A nanobody against a Pyrobaculum histidine kinase, one change at a time

What does the target offer a binder here? The target is a histidine kinase from Pyrobaculum, and the sequence shown may be only one of its domains. The surface covered by the binder combines one face of a helix, a short piece of strand and the loops beside them. It is rich in positive charge, with greasy and aromatic patches in between.

Target sequence: MNAGAIASKNVICIKPSASILDAAKLMAQRNIGFLIVSSDCKRDLAGVISERDIIRAIASGIQPSEPVDNIMTRKVVYVYKDTPVWEIARLMRKYNIRHILVMDNGQIFGVISIRDLLKESDVIERLVEYAEERIDEISAHD

What sits on that surface at the start? The binder is a nanobody of 114 residues, and both chains are numbered sequentially.

Starting binder sequence: QVQLQESGGGLVQAGGSLRLSCAASGSLSGIYFMGWYRQAPGKQREFVAISGDRFTNYAGSVKGRFTISRDNAKNTVYLQMNSLEPEDTAVYYCNVDILDGDYWGQGTQVTVSA

In silico complex, binder last:
């Protein structure tokens, strides 16, 4: 099971010049917590912006009228279509992120949420297998 | 364990250029990102540039003036800094991310005189 098979292709972008308020409104309107910052929503990946980024900016006194370019996360973690789901899970843990971008041939392909990972049968099956191995080690001497 | 060796800092006049380099060695497995951050006196460390496998990104204040590149065979990342301004004065830190670790250099001083 790989990123290409589970990624949502309904990618939602915002331009770097859009205001932080515009980003917050778009997140609220679409009921999402993560936007790709891109001028063309295809090849021009400038960054990503999350609800956490907006909250941090407000807490730091940054005005909602300022552009998202000023507060976006520029260290964009991404994977390719053939990246296996266990590597995606490890990256989410390492970077403390709930969404990961999928790129294909230099273009924005899709987004994977942690919820998408939890729906996959391979991930669930491995967790069950892991738990069963650990349960067999629990002795009856208690 | 990963070791980072930074070089290329120094003193330069405004409008000048410098090239920083950072060589990574040790147990290098699956490098995801190599990059540069900087810290001016009395300020927080800020992002400058980052290079992933097929992706580069820059802070807005340096875009068009700075260029990040990497040599994967040598596990070395470079920062070409052109059109330097006094505001670029800072300690520049190399950062290397691998799957199981996040490593930082000791820093190299860049000073841009007016």
């Amino acid at each position: 099971m790989n990123a290409g098979a589970i990624a949502s292709k309904n990618v939602i972008c915002i331009k770097p010049s859009a205001s932080i308020l515009d980003a917050a409104k778009l997140m609220a309107q679409r009921n999402i917590g993560f936007l790709i910052v891109s001028s063309d929503c295809k090849r021009d990946l400038a960054g990503v912006i999350s609800e956490r980024d907006i909250i941090r900016a407000i807490a730091s006194g940054i005005q909602p009228s300022e552009p998202v370019d000023n507060i976006m996360t520029r260290k964009v973690v991404y994977v390719y279509k053939d990246t296996p789901v266990w590597e995606i899970a490890r990256l989410m843990r390492k970077y403390n992120i709930r969404h990961i971008l999928v790129m294909d041939n230099g273009q924005i392909f899709g987004v994977i949420s942690i919820r998408d990972l939890l729906k996959e049968s391979d991930v669930i099956e491995r967790l069950v297998e892991y738990a069963e191995e650990r349960i067999d080690e629990i002795s009856a001497h208690d | 364990q990963v070791q980072l060796q930074e070089s290329g800092g120094g003193l330069v006049q405004a409008g000048g250029s410098l090239r920083l380099s950072c060589a990574a060695s040790g147990s290098l497995s699956g490098i995801y990102f190599m990059g540069w951050y900087r810290q001016a006196p009395g300020k927080q460390r800020e992002f400058v540039a980052i290079s992933g496998d097929r992706f580069t990104n820059y802070a807005g204040s340096v875009k068009g003036r700075f260029t990040i590149s990497r040599d994967n065979a040598k596990n070395t990342v470079y920062l070409q800094m052109n059109s330097l301004e006094p505001e670029d004065t800072a300690v520049y830190y190399c950062n290397v991310d691998i799957l199981d670790g996040d490593y930082w250099g000791q820093g190299t001083q860049v000073t841009v005189s007016a």

On the target, the helix contributes W86, E87, R90, L91, K94 and Y95, the strand A46 and G47, and the loops L45 and R74 to Y80. The binder's CDR1 and CDR3 meet the helix and nearby loop, while CDR2 lies along L45, A46 and the R74 to Y80 stretch. No binding was measured here: the structures and the outcomes are all computed. Each mutant below is compared with the baseline, meaning the best design so far.

What happens when the CDR3 changes D97T and L99V are made together? In the baseline, D97 forms a salt bridge with target K75 and both hydrogen-bonds to and packs against Y95, while L99 packs on R90 and L91. The mutant comes out far behind in the prediction, and the baseline stays. The model finds no placement it trusts, so the new contacts can't be read. Threonine has no charge to offer K75, which may matter, but the pair leaves the blame unassigned.

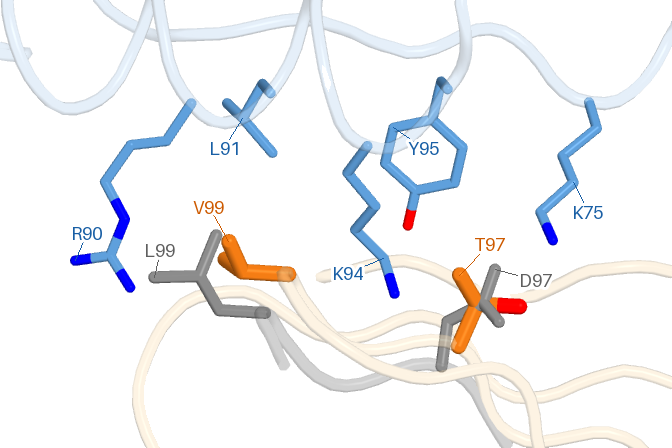
Close-up of D97T and L99V laid onto the earlier design's pose, with the old side chains gray, the new ones orange and target residues K75, R90, L91, K94 and Y95 blue. In every panel, a dashed line is a polar contact in that particular model; the text goes by what most predictions agree on, which may be fewer bonds.

What do Y32L in CDR1 and G52K in CDR2 do as a pair? Y32 hydrogen-bonds to target E87 and packs on L91; G52 only grazes Y78. This mutant comes out ahead in the prediction, so L32 and K52 join the baseline. L32 now packs on L91, K94 and Y95, and K52 packs on Y78 and hydrogen-bonds to it through its backbone, though D97 no longer packs on Y95. The extra greasy and side-chain contact probably helps, but the two changes can't be given separate shares.

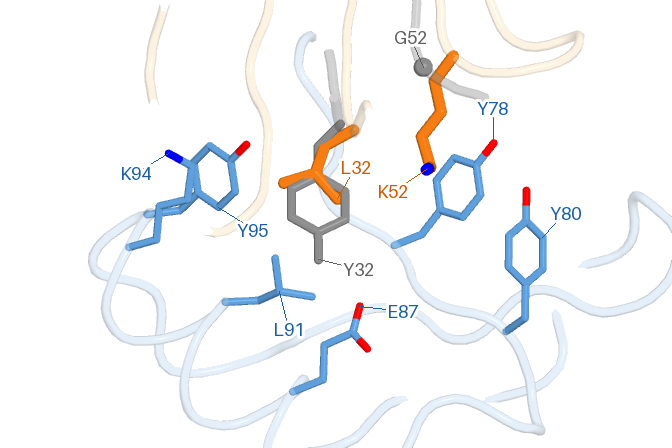
Close-up of Y32L and G52K with target residues Y78, Y80, E87, L91, K94 and Y95.

Can F33M in CDR1 and F55I in CDR2 stand in for two aromatic rings? F33 packs on target K75, V76, V77 and Y95, and F55 on L45, V76 and Y78. Together the changes are predicted to destabilize the complex strongly, and the baseline is kept. No reliable pose emerges to show what M33 and I55 would touch. Loss of flat aromatic surface is a plausible cause, though nothing here says which position matters more.

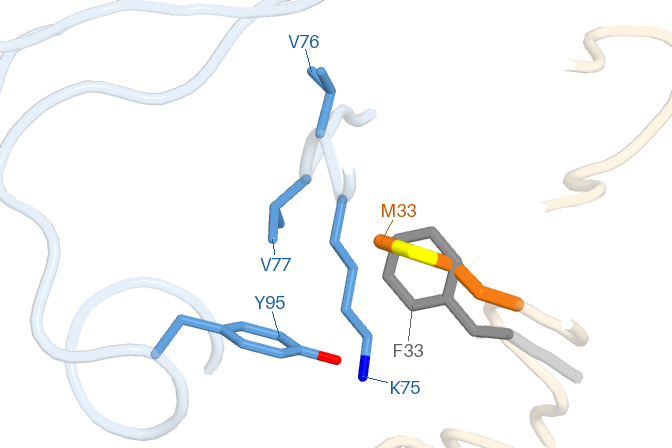
Close-up of F33M with target residues K75, V76, V77 and Y95.

How much depends on the charge at D100, tested by D100S in CDR3? D100 forms a salt bridge with target R90. Predicted binding is essentially unchanged, so the baseline keeps D100. S100 makes no lasting contact with the target, so the salt bridge disappears at little predicted cost. Perhaps the charge pair gains little more than it loses by giving up water.

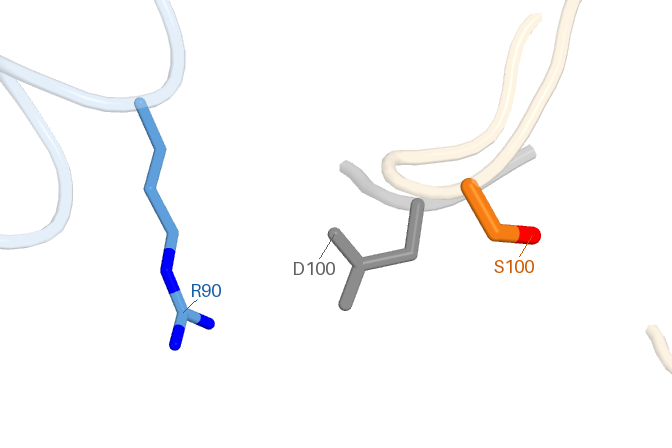
Close-up of D100S with target residue R90.

Does G101 in CDR3 tolerate a side chain, as in G101Q? The glycine's backbone hydrogen-bonds to target K94. Predicted affinity decreases sharply, and the change is dropped. The mutant has no dependable pose, so the fate of that hydrogen bond is unknown. Glutamine brings bulk where glycine has none, and crowding is a reasonable guess.

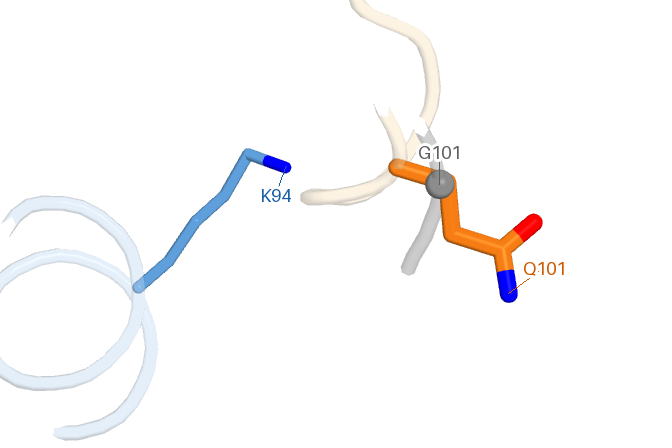
Close-up of G101Q laid onto the earlier design's pose, with target residue K94.

What if D97 alone becomes glutamine, D97Q? In the present baseline, this CDR3 aspartate forms a salt bridge with target K75, packs on K94 and hydrogen-bonds to Y95. The mutant is predicted to bind far more weakly, and D97 stays. Again the model commits to no pose. Glutamine is polar but neutral, so the missing negative charge beside lysines is the likely problem.

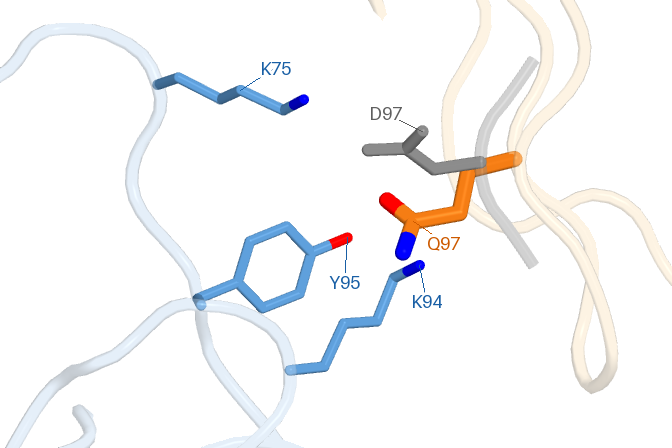
Close-up of D97Q laid onto the earlier design's pose, with target residues K75, K94 and Y95.

What does a larger aromatic do at position 55, in F55W? F55, in CDR2, packs on target L45, V76 and Y78. Predicted binding is greatly improved, and W55 enters the baseline. It keeps all three packing contacts and adds a side-chain hydrogen bond to the backbone of L45, while N57 stops packing on R74. Tryptophan's ring is larger and, unlike phenylalanine's, can hydrogen-bond, which probably explains the gain.

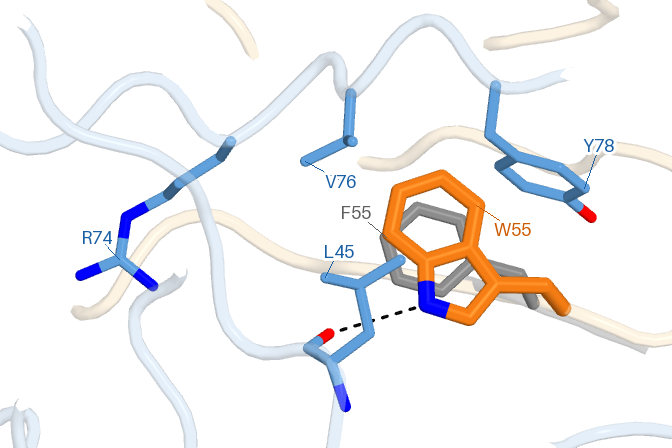
Close-up of F55W with target residues L45, R74, V76 and Y78.

How do N57D in CDR2 and D97T in CDR3 fare together? The side chain of N57 hydrogen-bonds to the backbone of target A46 and R74; D97 has its salt bridge with K75 and hydrogen bond to Y95. The mutant falls far behind in the prediction, leaving the baseline as it was. With no confident placement, the new contacts stay unknown. Losing the charge at 97 could account for it, but the effect of N57D is hidden by the pairing.

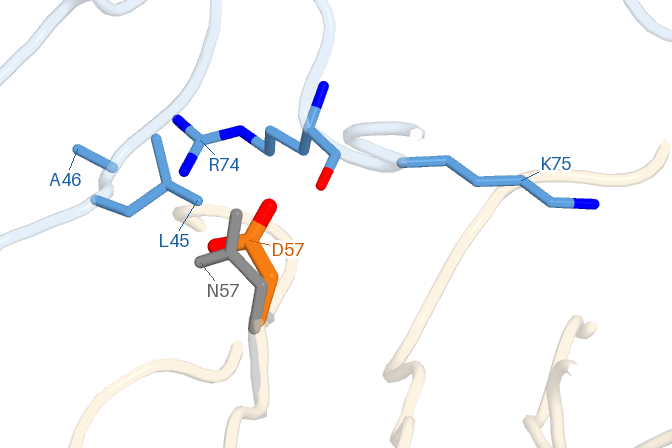
Close-up of N57D laid onto the earlier design's pose, with target residues L45, A46, R74 and K75.

Can I31 in CDR1 do more as a tyrosine, I31Y? The isoleucine has no steady contact with the target. This mutant is predicted to bind more tightly, and Y31 is carried forward. Its side chain packs on V77, Y78 and L91 and hydrogen-bonds to the backbone of Y78. D97 also gains a salt bridge with K94 and packing on Y95, while L32 lets go of L91, K94 and Y95. A side chain both aromatic and polar seems to suit this spot.

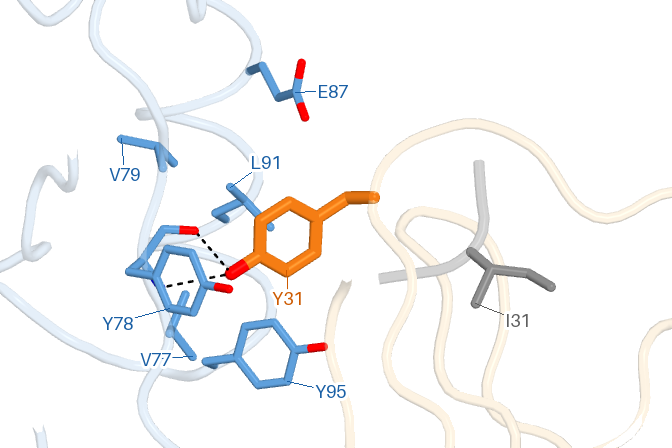
Close-up of I31Y, the old binder laid onto the new pose, with target residues V77, Y78, V79, E87, L91 and Y95.

Does K52 in CDR2 need its charge, or will the greasy K52I do? K52 packs on target Y78 and hydrogen-bonds to it through its backbone. The change is predicted to weaken binding by a wide margin, and K52 remains. Oddly, I52 keeps both contacts. Elsewhere F33 gains V76, but Y31 loses its packing on Y78, D97 its hydrogen bond to Y95 and L99 its packing on R90. These losses are modest beside the size of the drop, which the contacts don't fully explain.

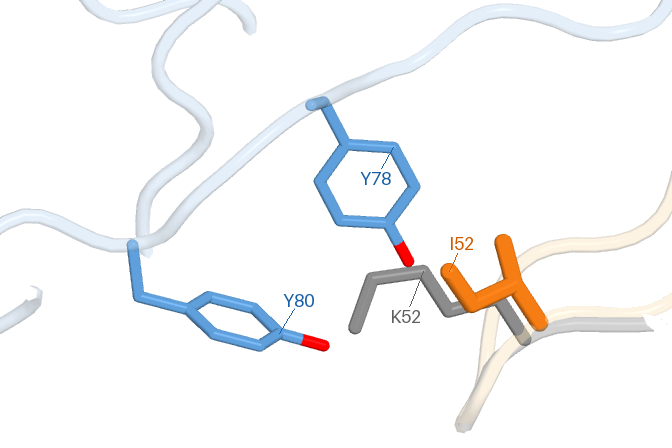
Close-up of K52I with target residues Y78 and Y80.

What follows from Y31I in CDR1 combined with L99F in CDR3? Y31 packs on target V77, Y78 and L91 and hydrogen-bonds to the backbone of Y78; L99 packs on R90 and L91. Predicted binding is reduced, so neither change is kept. I31 has no steady contact, while F99 adds E87 to the two residues L99 touched, and L32 regains L91, K94 and Y95. The larger ring at 99 apparently doesn't make up for the lost tyrosine, though its own effect isn't isolated.

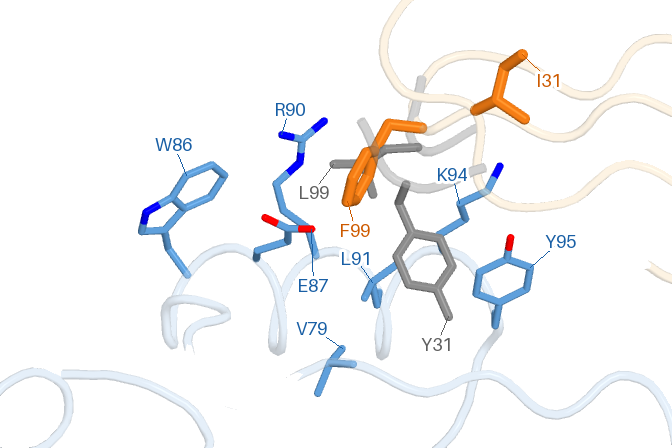
Close-up of L99F and Y31I with target residues V79, W86, E87, R90, L91, K94 and Y95.

Would a polar but uncharged residue serve at 52, as in K52Q? The lysine's contacts are still its packing on target Y78 and its backbone hydrogen bond there. The mutant lands far behind in the prediction, and the baseline holds. Q52 keeps both contacts and even adds a side-chain hydrogen bond to the backbone of Y78, so the contacts don't explain the fall. Like I52, it lacks lysine's positive charge, which is a possible but unproven reason.

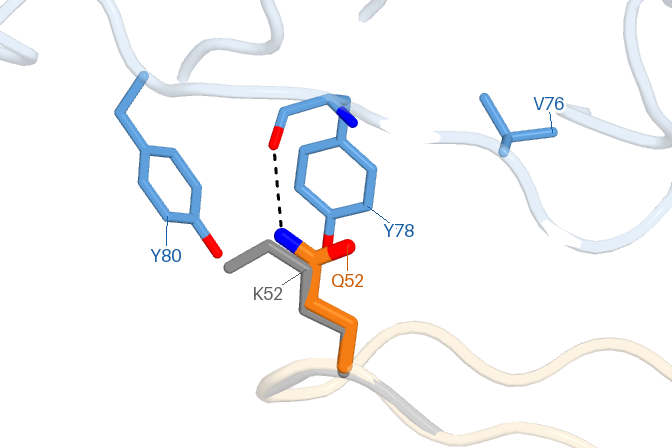
Close-up of K52Q with target residues V76, Y78 and Y80.

And if K52Q is joined by W55F, also in CDR2? K52 contacts target Y78 as before, while W55 packs on L45, V76 and Y78 and hydrogen-bonds to the backbone of L45. Predicted affinity decreases by a large amount, and both changes are set aside. Q52 makes the same contacts as it does alone; F55 packs only on L45 and Y78, and N57 regains R74. The smaller ring can't hydrogen-bond, but K52Q already does great predicted harm by itself.

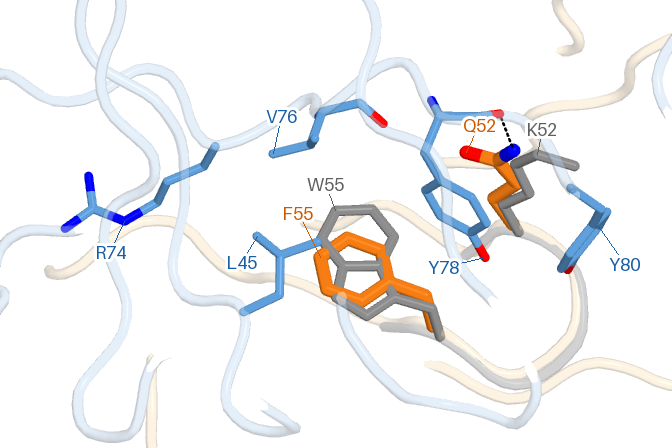
Close-up of W55F and K52Q with target residues L45, R74, V76, Y78 and Y80.

Is a small hydroxyl enough at position 31, in Y31S? The CDR1 tyrosine packs on target V77, Y78 and L91 and hydrogen-bonds to the backbone of Y78. The mutant is predicted to bind more weakly, and Y31 stays. S31 reaches nothing steadily, although F33 gains V76 and K52 gains Y80. Serine is probably too small to replace the tyrosine's contacts.

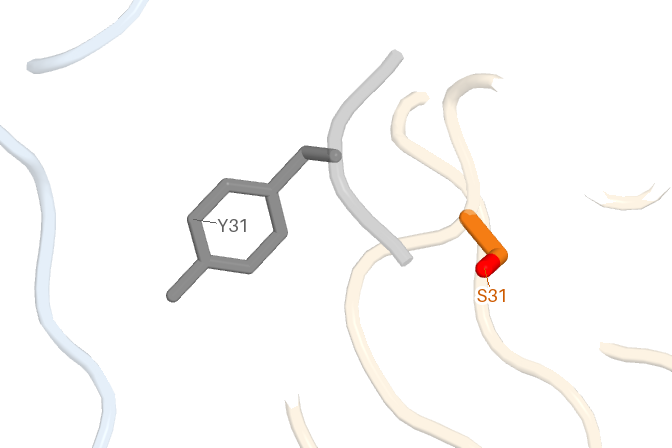
Close-up of Y31S, the old binder laid onto the new pose, with no target residue close enough to be drawn.

What does a positive charge do at the edge of CDR3, in N95R? N95 has only a marginal contact with target K75. The change is predicted to destabilize the complex severely, and N95 is retained. R95 places its positive charge near that of K75, and repulsion between them is the likely reason.

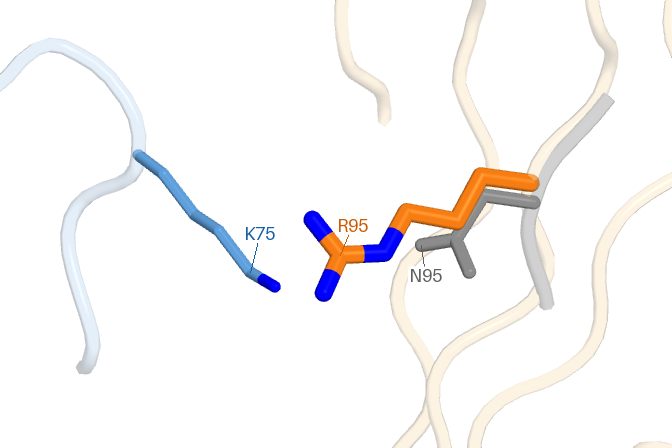
Close-up of N95R with target residue K75.

How does W55R behave when paired with K52Q? W55 holds target L45, V76 and Y78, including a hydrogen bond to the backbone of L45, and K52 sits against Y78. The pair comes out far behind in the prediction, and the baseline is unaltered. R55 keeps the hydrogen bond and its packing on L45 and Y78, but not V76. Q52 only packs on Y78, N57 gains R74, and Y31 loses V77 and both its contacts with Y78. Arginine is not aromatic and adds positive charge near R74, but K52Q again clouds the verdict.

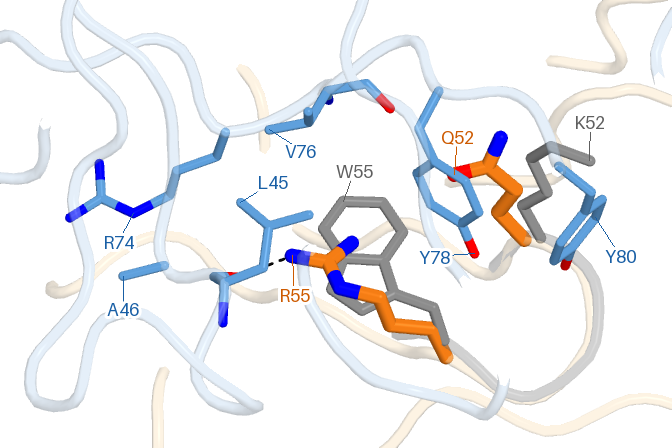
Close-up of W55R and K52Q with target residues L45, A46, R74, V76, Y78 and Y80.

Could a big aromatic replace the acid at 97, in D97W? D97 now has salt bridges with target K75 and K94, and it hydrogen-bonds to and packs on Y95. Predicted binding is drastically reduced, and D97 is kept. No trustworthy pose is found. Tryptophan offers plenty of surface but no negative charge for the two lysines, the same lack as threonine and glutamine.

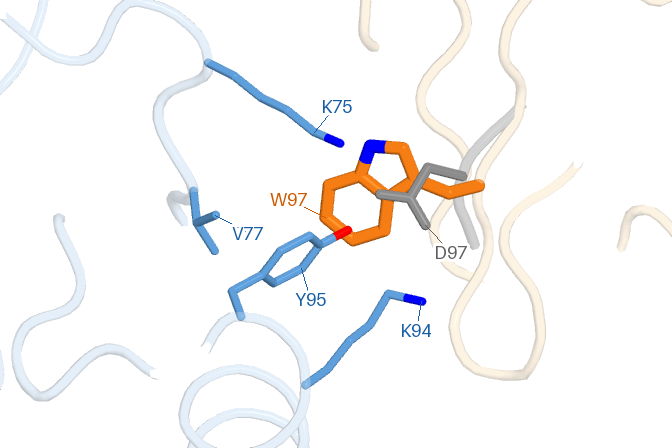
Close-up of D97W laid onto the earlier design's pose, with target residues K75, V77, K94 and Y95.

What do Y58T in CDR2 and L99V in CDR3 change? Y58 hydrogen-bonds to target R74 through its backbone, and L99 packs on R90 and L91. The mutant comes out behind in the prediction, and the baseline stands. T58 keeps the backbone hydrogen bond, but V99 merely brushes R90 and K94. L32 gains Y95, while Y31 loses V77 and its contacts with Y78. Valine's shorter side chain may explain the weaker grip at 99, though the two changes aren't separated.

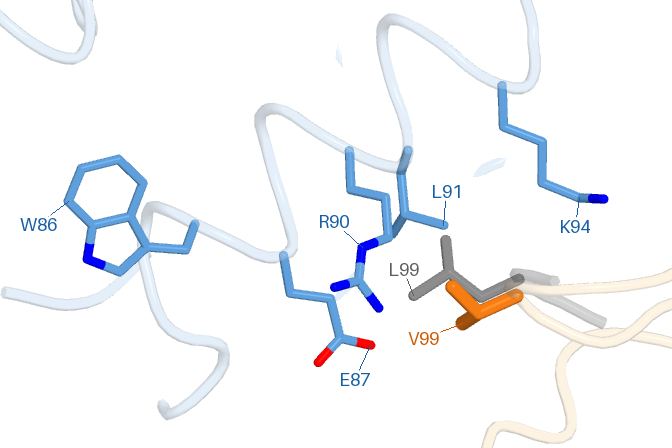
Close-up of L99V with target residues W86, E87, R90, L91 and K94.

Which design is the best overall? It is the baseline carrying Y32L, G52K, F55W and I31Y, and it is predicted to bind far more tightly than the start.

Final binder sequence: QVQLQESGGGLVQAGGSLRLSCAASGSLSGYLFMGWYRQAPGKQREFVAISKDRWTNYAGSVKGRFTISRDNAKNTVYLQMNSLEPEDTAVYYCNVDILDGDYWGQGTQVTVSA

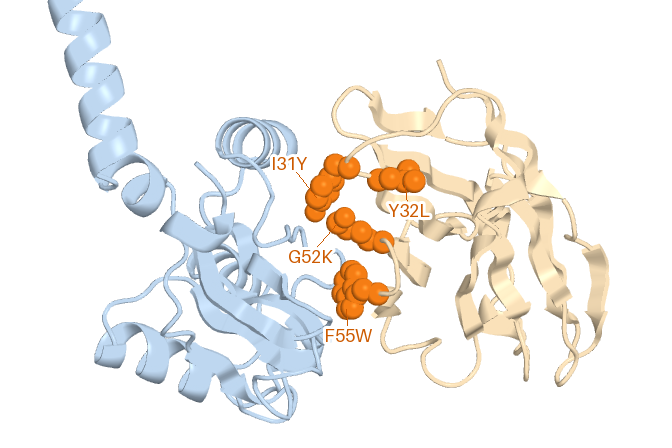
The whole final complex, with the target pale blue, the binder pale orange and the side chains that differ from the start shown as orange spheres.

So what does this target want from a binder? The predictions favor an acid at 97, between K75 and K94: threonine, glutamine and tryptophan all fall far behind there, although threonine was tried only alongside other changes. They favor tryptophan at 55, against L45, V76 and Y78, where it clearly beats phenylalanine. At 31 they favor tyrosine, which reaches V77, Y78 and L91 as isoleucine and serine do not.

Lysine is favored at 52 over isoleucine and glutamine, for reasons the contacts leave open. L32 arrived together with K52, so its own worth is unknown. Glycine at 101 looks important beside K94, while the acid at 100 seems dispensable despite its salt bridge with R90. F33, N57 and L99 make sensible contacts, but they were changed only in combination, so their individual weight is uncertain.

What is best avoided? Above all, the predictions speak against adding positive charge near K75, removing the negative charge at 97, or putting a bulky side chain at 101. They also carry a caution: K52Q kept its contacts and even gained one, yet fell far behind, so a tally of contacts alone is a poor guide.